Scientist: The target is a GNAT family N-acetyltransferase from Enterobacteriaceae: MMDIKQRPLTKADLTFVMDELAAGARTGNFSNNFIDSRISKPFEKQIREMIRVRDTGKYTGHYFNIIARGTDGNRLGFIWLQDVIIDEQPGLELRVLCVSKRYRGNSIATAVLNNILEHYAERPFQAKCYAKSTQMIEMLKKRGVNVLNTAASGNMFLVRNASLHLPIIKSL

The starting design is a 67-residue minibinder: MSKKGEELMEKITEVASKSNKGEITADEFFEQAEELRKDYPELTEEEYEEALDVAIFNAYADPVPYN

Backbone model:
């Protein structure tokens, strides 16, 4: 297994992230709109603002990390998780899990996904997948994140309920 | 962002989600966002642009699961 670490996204990583989103858009794995500067520029601007707010110590609700090789720090991909409300409980949404093309075939996404799902087992978890993201859909289903509904487009919404290790915490 | 700005942002987010899924084109998205803006004449250009930018951030990106 390749040595894999996560670290918080910095402004220096933005070109890498935006390039990976554009590459995914060209292959149909992300919205084509990431090639359109009317979408990509505001999107990058919002990531910069999230970084600024986070760095002041304020809550953002976004967990945006670089996946890096532990031996040399080389960027392998990135992951973006977001706090959301699922069935009136604090839950977590997987927004993006991206592995750079040159590092695919090394089970990086599997390792990261296993870690995230184990670490956050106490929280409901959700993901929205394009129909053509068949590998991610199968990875999620294998790990108990099951299809809740399927849109007419074939795009899927997947959910895993929280583990029952903890009592239900009434919202304060 | 004002309460009215948040309201517009939420409506634009729903349209942005359709564009992200390929149900409408980017041109259609921006046209529909401008149409929604007409219901909020009290918002400045800057407030509209903020609502639009936040809606794009909220709606765009799905997992890309290359293992």

Where do they meet?

Colleague: The binder's third helix lies against a hydrophobic patch that includes target Ile39, Phe43 and Trp80. Its C-terminal loop runs past the target strand carrying Arg95, while its first helix reaches target Asn33 and Tyr130. All structures and effects here are computed, and none is confirmed by experiment. Each step edits the best design so far and is compared with it.

Scientist: Take Y66F. In the binder's C-terminal loop, Tyr66 lies against target Asn29 and Arg104, hydrogen-bonding to Asn29. What happens?

Colleague: The edit is predicted to be neutral and is not kept. Phenylalanine preserves both packing contacts without the hydrogen bond, so the hydroxyl seems dispensable.

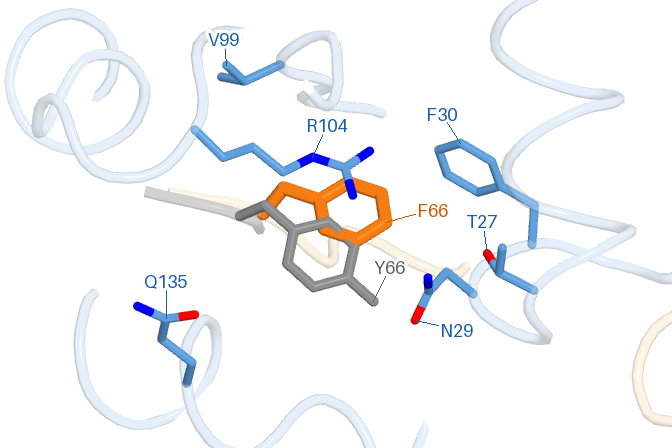
Y66F near target Asn29 and Arg104, with the old side chain gray, the new one orange and target residues blue. The close-ups each come from a single predicted structure, whose polar contacts are dashed; the description keeps to bonds found in a majority of the models.

Scientist: What about N20F? Asn20, in the first helix, hydrogen-bonds to target Tyr130 through both side chain and backbone.

Colleague: Computed binding goes up, and Phe20 is carried forward. It keeps the backbone bond and settles against target Ser31, Asn33, Phe34 and Ile39. Covering that partly hydrophobic surface probably outweighs the lost side-chain bond.

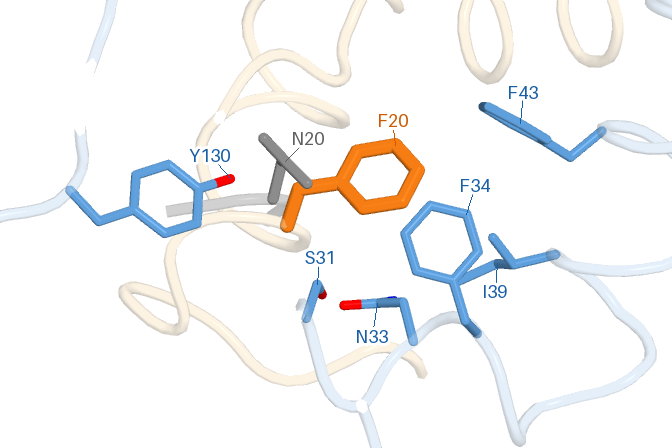
N20F beside target Ser31, Asn33, Phe34 and Ile39.

Scientist: And D62G? Asp62, in the C-terminal loop, hydrogen-bonds to target Ser133 and the Tyr130 backbone, and pairs backbones with Arg95.

Colleague: It is predicted to be strongly deleterious, so Asp62 stays. Glycine retains only the backbone pairing. In this version of the design, the side-chain bonds may be holding the loop in place.

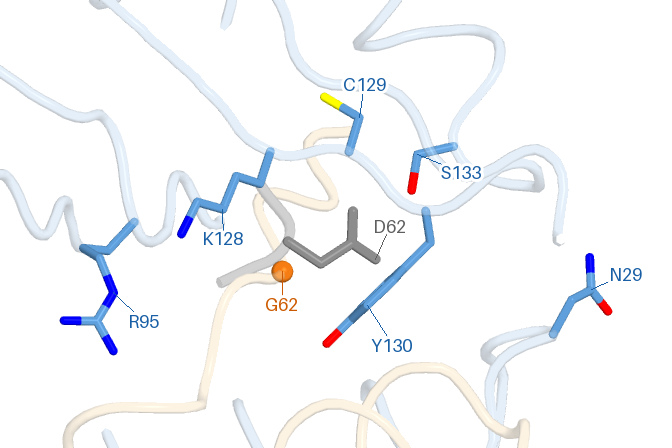
D62G near target Arg95, Tyr130 and Ser133.

Scientist: Now F30M/D62M/Y66R. Binder Phe30, in the second helix, rests on target Arg38 and Ile39, while Asp62 and Tyr66 have the contacts already described.

Colleague: Computed binding goes down, and the set is dropped. Met30 only grazes target Arg38, and Arg66 leaves Asn29 and Arg104. Met62 meets target Lys128 and Tyr130 but cannot replace the aspartate's hydrogen bonds. Any of these losses could contribute.

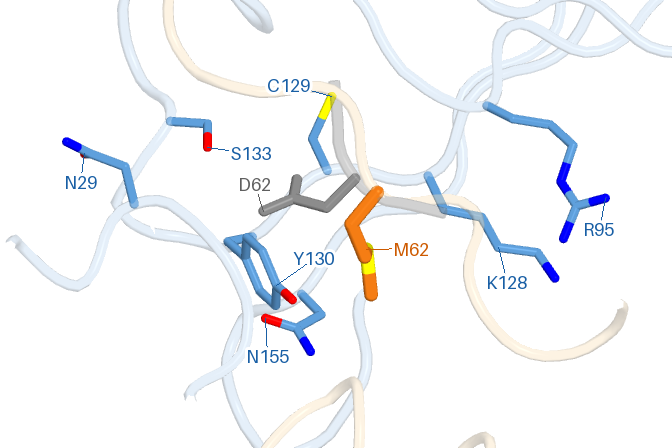
D62M near target Lys128, Tyr130 and Ser133.

Scientist: What does D62R do, reversing the charge of the aspartate that bonds to target Tyr130 and Ser133?

Colleague: Computed binding goes down sharply, so it is rejected. Arg62 lies against target Lys128 and Tyr130, but loses the hydrogen bonds and brings positive charge close to Arg95 and Lys128. Repulsion probably compounds the loss.

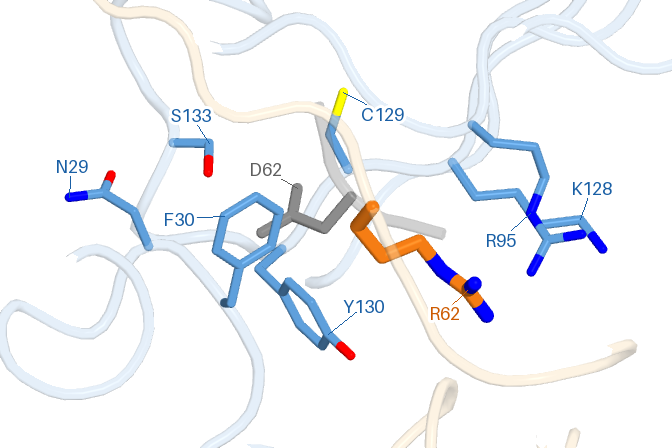
D62R near target Arg95, Lys128 and Tyr130.

Scientist: Consider Y60A. Just past the third helix, Tyr60 now touches target Phe30, Ser31, Phe34, Val96 and Tyr130, and its backbone bonds to Arg95.

Colleague: This is predicted to be beneficial and joins the best design so far. Ala60 keeps the backbone bond and nestles against target Phe34 and Phe43, while binder Asp62 loses its bond to Ser133. Tyrosine may have been too bulky, particularly with binder Phe20 also leaning on target Phe34.

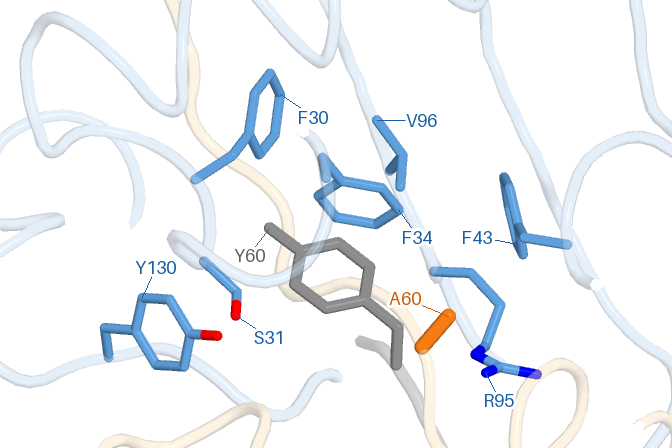
Y60A among target Phe34, Phe43, Arg95 and Tyr130.

Scientist: How does F20A fare? That ring covers target Ser31, Asn33, Phe34 and Ile39.

Colleague: Computed binding goes down steeply, and Phe20 stays. Alanine makes backbone bonds to target Ser31 and Tyr130 but loses the packing, which suggests that the ring supplies much of this position's value.

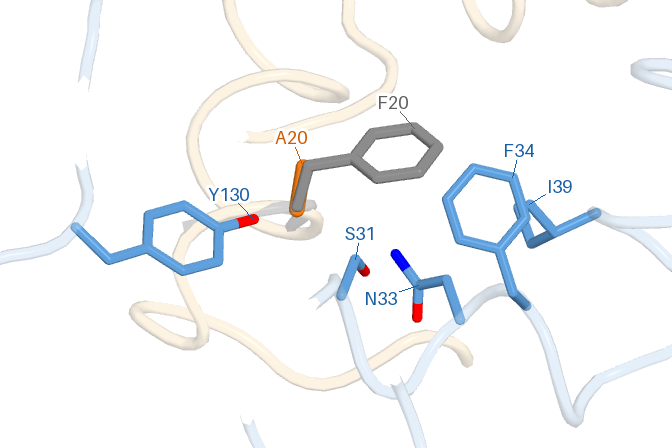
F20A beside target Ser31, Asn33, Phe34 and Ile39.

Scientist: Then K21M/F30L/D62G. Lys21, in the first helix, brushes target Tyr130 and Asn155. Binder Phe30 rests on target Arg38 and Ile39, and Asp62 now just lies against Tyr130.

Colleague: Together they are predicted to be beneficial, and all three carry forward. Met21 packs against target Lys128, Tyr130 and Asn155, Leu30 keeps Arg38, and Gly62 pairs backbones with Arg95. Binder Glu23 also gains hydrogen bonds to target Ser153 and Asn155. Uncharged methionine may suit a spot beside Lys128, though no edit can take sole credit.

Scientist: Why the different outcome from D62G alone?

Colleague: The aspartate had already lost its side-chain hydrogen bonds, so removing it may now cost less. The other edits could also be compensating.

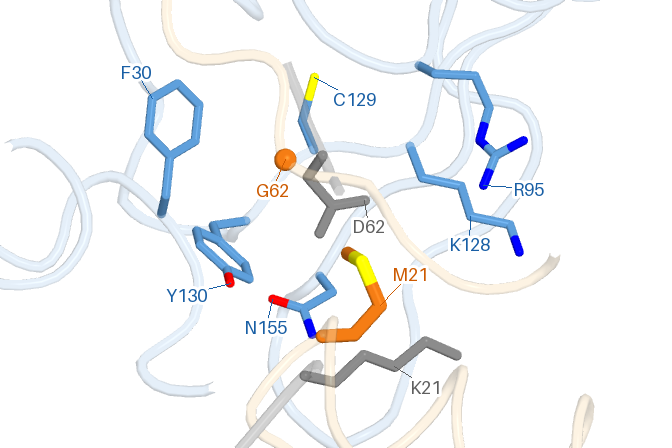
D62G and K21M near target Arg95, Lys128, Tyr130 and Asn155.

Scientist: What about F20W/A59R/Y66H? Phe20 covers the patch around target Phe34, and Ala59, ending the third helix, skims Arg95. Tyr66 touches target Asn29, Val99 and Arg104.

Colleague: The combination is predicted to be deleterious and is discarded. Trp20 keeps the same partners, His66 trades its own for a hydrogen bond to target Gln135, and Arg59 approaches Lys128. That like-charge pair is a plausible cause, but it isn't isolated.

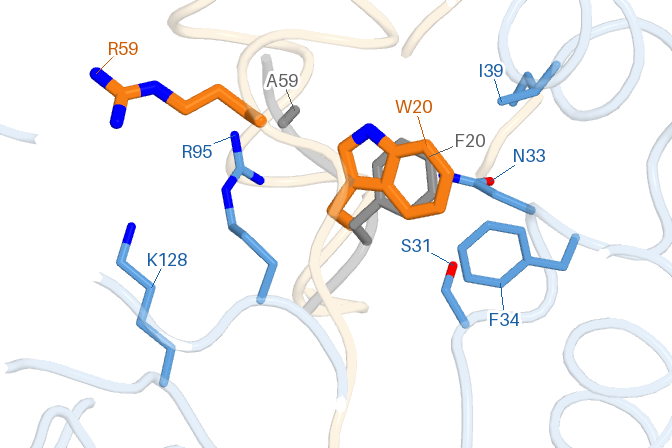
F20W and A59R near target Phe34, Ile39, Arg95 and Lys128.

Scientist: Take P63K/Y66N/N67Q, all in the C-terminal loop. Pro63 sits on target Leu94, Arg95, Val96 and Lys128, and Tyr66 on Asn29, Val99 and Arg104. Asn67 hydrogen-bonds to target Gly105 and Thr110.

Colleague: Computed binding hardly moves, so none is adopted. All three new residues make only glancing contacts, and binder Glu23 loses its bonds. The contacts don't explain why this costs so little; perhaps the tail contributes less than it appears to.

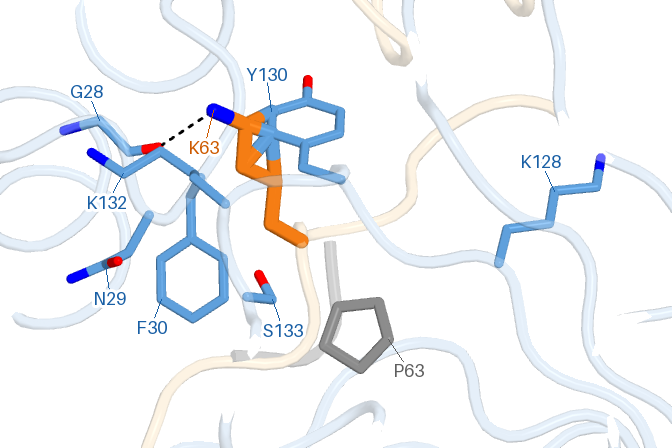
P63K near target Phe30, Lys128 and Ser133.

Scientist: And F57L? From the third helix, Phe57 reaches target Phe43, Gln46, Ile47, Met50, His62 and Trp80.

Colleague: It is predicted to be neutral, and Phe57 remains. Leucine keeps target Gln46, His62 and Trp80, plus the backbone bond to Arg95. A smaller hydrophobic side chain apparently suffices.

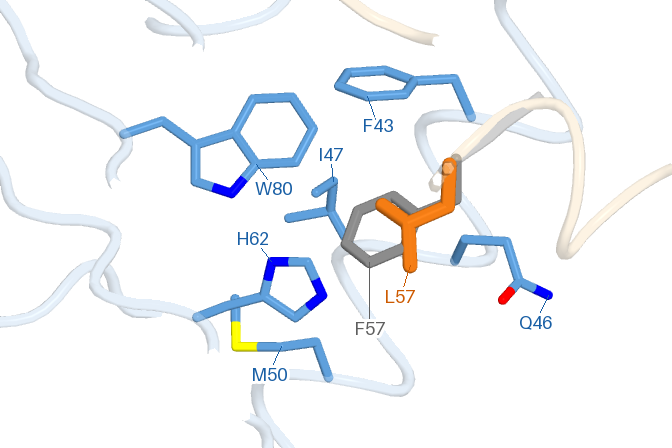
F57L among target Phe43, Gln46, His62 and Trp80.

Scientist: What of A61E? In the binder's loop, Ala61 lightly touches target Phe34, Arg95 and Val96.

Colleague: Computed binding stays about level, so alanine is retained. Glu61 forms a salt bridge with target Lys128 but also lies near Glu93, and attraction and repulsion may cancel.

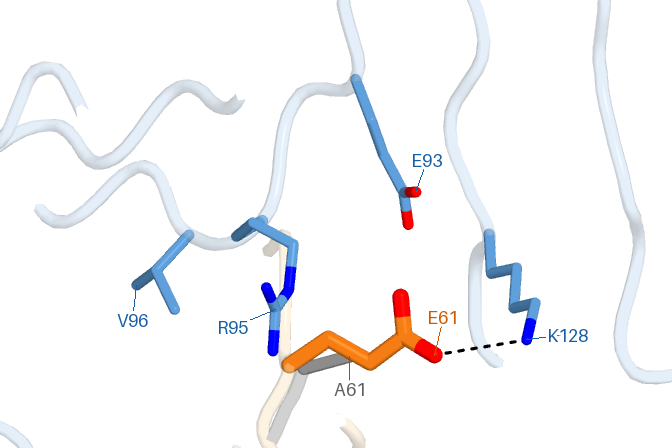
A61E near target Glu93, Arg95 and Lys128.

Scientist: How about N67Q alone? The terminal Asn67 hydrogen-bonds to target Thr110 and pairs backbones with Gly105.

Colleague: The predicted effect is neutral, and the edit is set aside. Glutamine keeps the backbone pairing but loses the Thr110 bonds, which seem to add little at this presumably mobile chain end.

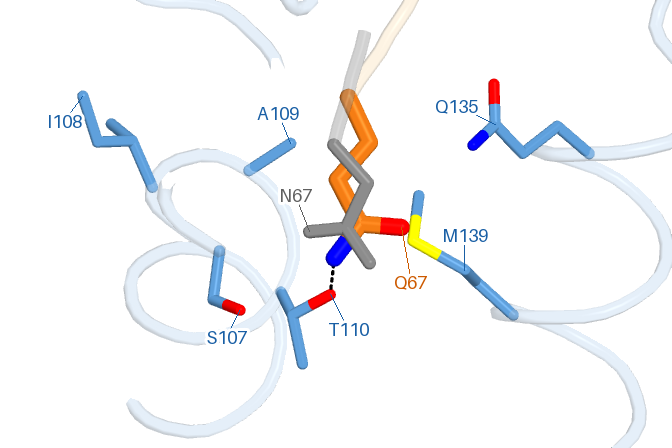
N67Q near target Ala109, Thr110 and Gln135.

Scientist: Now A60T. Ala60 fits against target Phe34, Phe43 and Trp80, with its backbone bonded to Arg95.

Colleague: Computed binding goes down, so Ala60 stays. Threonine has the same partners, leaving the drop unexplained by contacts alone. Its branched, polar side chain may fit poorly among those rings, consistent with a preference for something small.

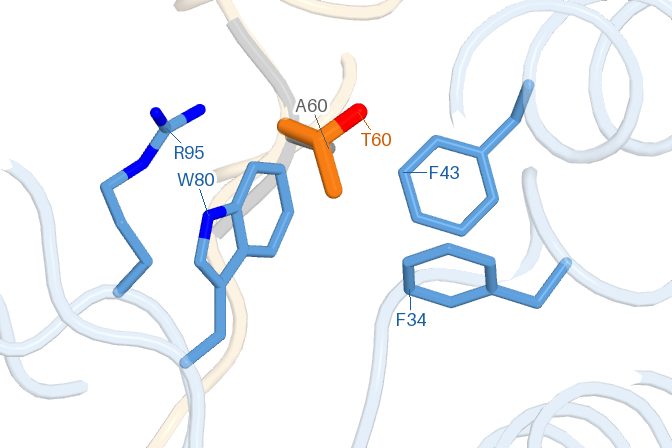
A60T among target Phe34, Phe43, Trp80 and Arg95.

Scientist: What happens with F20M/M21Q/N67L? Phe20 covers the target's Phe34 patch, Met21 meets Lys128, Tyr130 and Asn155, and Asn67 bonds to Gly105 and Thr110.

Colleague: This set is predicted to be deleterious and is not kept. Met20 packs only against target Asn33, Gln21 makes faint contacts, and Leu67 shifts to Gln135. Binder Glu23 loses its bonds too. Weaker packing by the first helix would fit the F20A result, though the edits can't be separated.

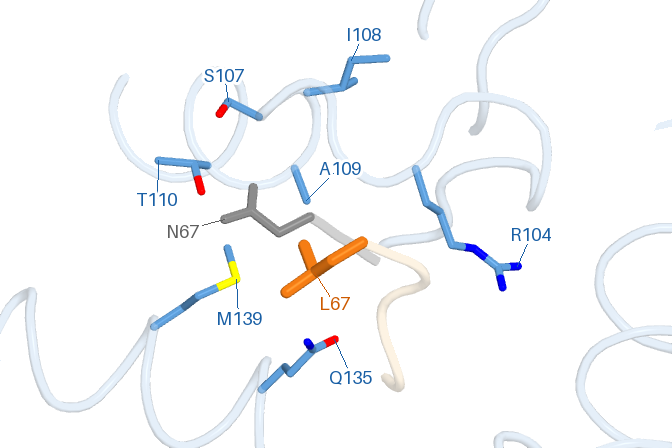
N67L near target Thr110 and Gln135.

Scientist: Consider D53Y/G62Y/Y66D. Asp53, in the third helix, forms a salt bridge with target Lys45 and touches Pro42 and Gln46. Gly62 pairs with target Arg95, and Tyr66 touches Asn29, Val99 and Arg104.

Colleague: Computed binding is essentially unchanged, and the best design so far stands. Tyr53 replaces the salt bridge with packing against target Pro42, Lys45 and Gln46. Tyr62 keeps the backbone pairing, while Asp66 makes little contact. These positions look tolerant, though gains could be masking losses.

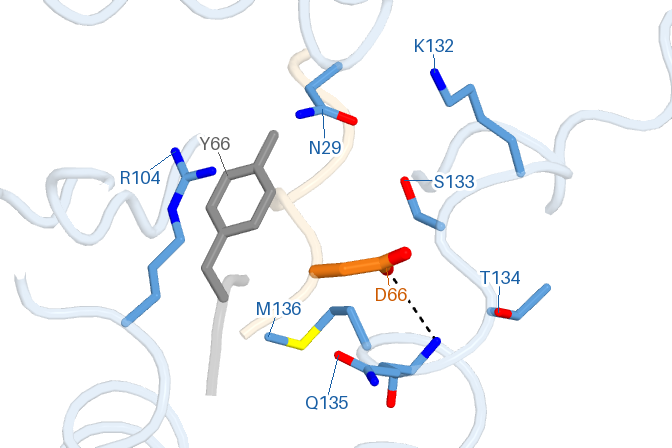
Y66D near target Asn29, Arg104 and Gln135.

Scientist: And P63E, replacing the proline that sits on target Leu94, Arg95, Val96 and Lys128?

Colleague: It is predicted to be neutral, so proline stays. Glu63 instead meets target Cys129 and Met136 and hydrogen-bonds to Ser133, seemingly an even exchange.

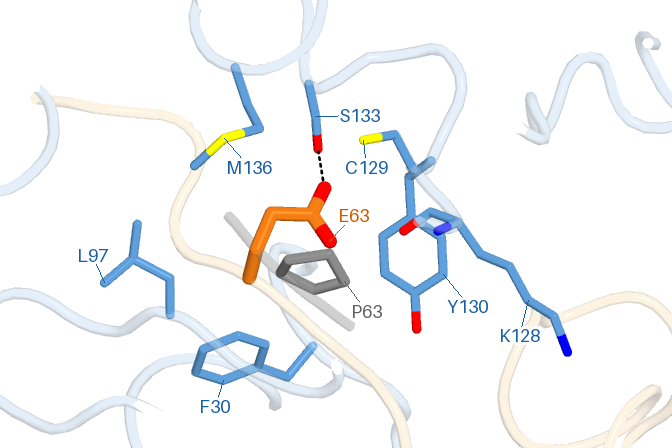
P63E near target Cys129, Ser133 and Met136.

Scientist: What does Y66F do in the current design, where Tyr66 bonds to target Asn29 and also touches Val99 and Arg104?

Colleague: Computed binding again holds steady, and the edit is left out. Phe66 keeps only target Arg104, further suggesting that the Asn29 bond matters little.

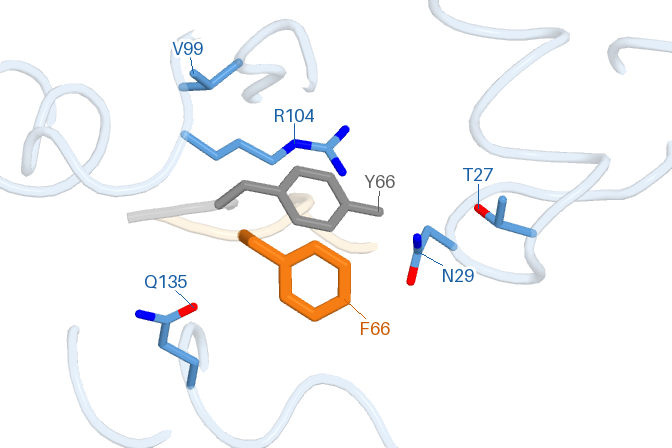
Y66F near target Asn29, Val99 and Arg104.

Scientist: Which design comes out best overall?

Colleague: The one carrying N20F/K21M/F30L/Y60A/D62G: MSKKGEELMEKITEVASKSFMGEITADEFLEQAEELRKDYPELTEEEYEEALDVAIFNAAAGPVPYN

Its computed binding is far above that of the starting design, and its interface is predicted with confidence.

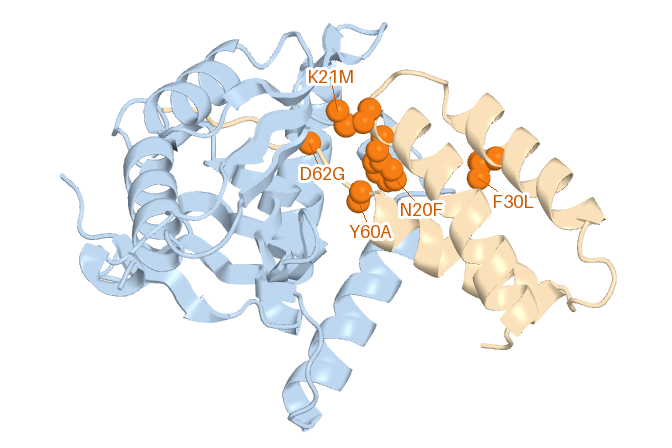
The whole final complex, with the target pale blue, the binder pale orange and side chains that differ from the start as orange spheres.

Scientist: So what does this target want from a binder?

Colleague: The predictions most clearly favor phenylalanine at binder position 20, covering target Phe34 and Ile39, and a small nonpolar residue at 60, against Phe34, Phe43 and Trp80. Binder Ile56 and a hydrophobic residue at 57, either phenylalanine or leucine, cover the adjoining surface, while backbone groups at 57, 58, 60 and 62 hold target Arg95. Methionine at 21 is favored along with Leu30 and Gly62, although their separate contributions are unknown.

The predictions argue against alanine at 20, tyrosine or threonine at 60, and positive charge near target Arg95 and Lys128. They also disfavor removing binder Asp62 while its side chain is hydrogen-bonded. Positions 61, 63, 66 and 67 tolerate several substitutions, with no predicted gain from the new polar contacts at 61 or 63.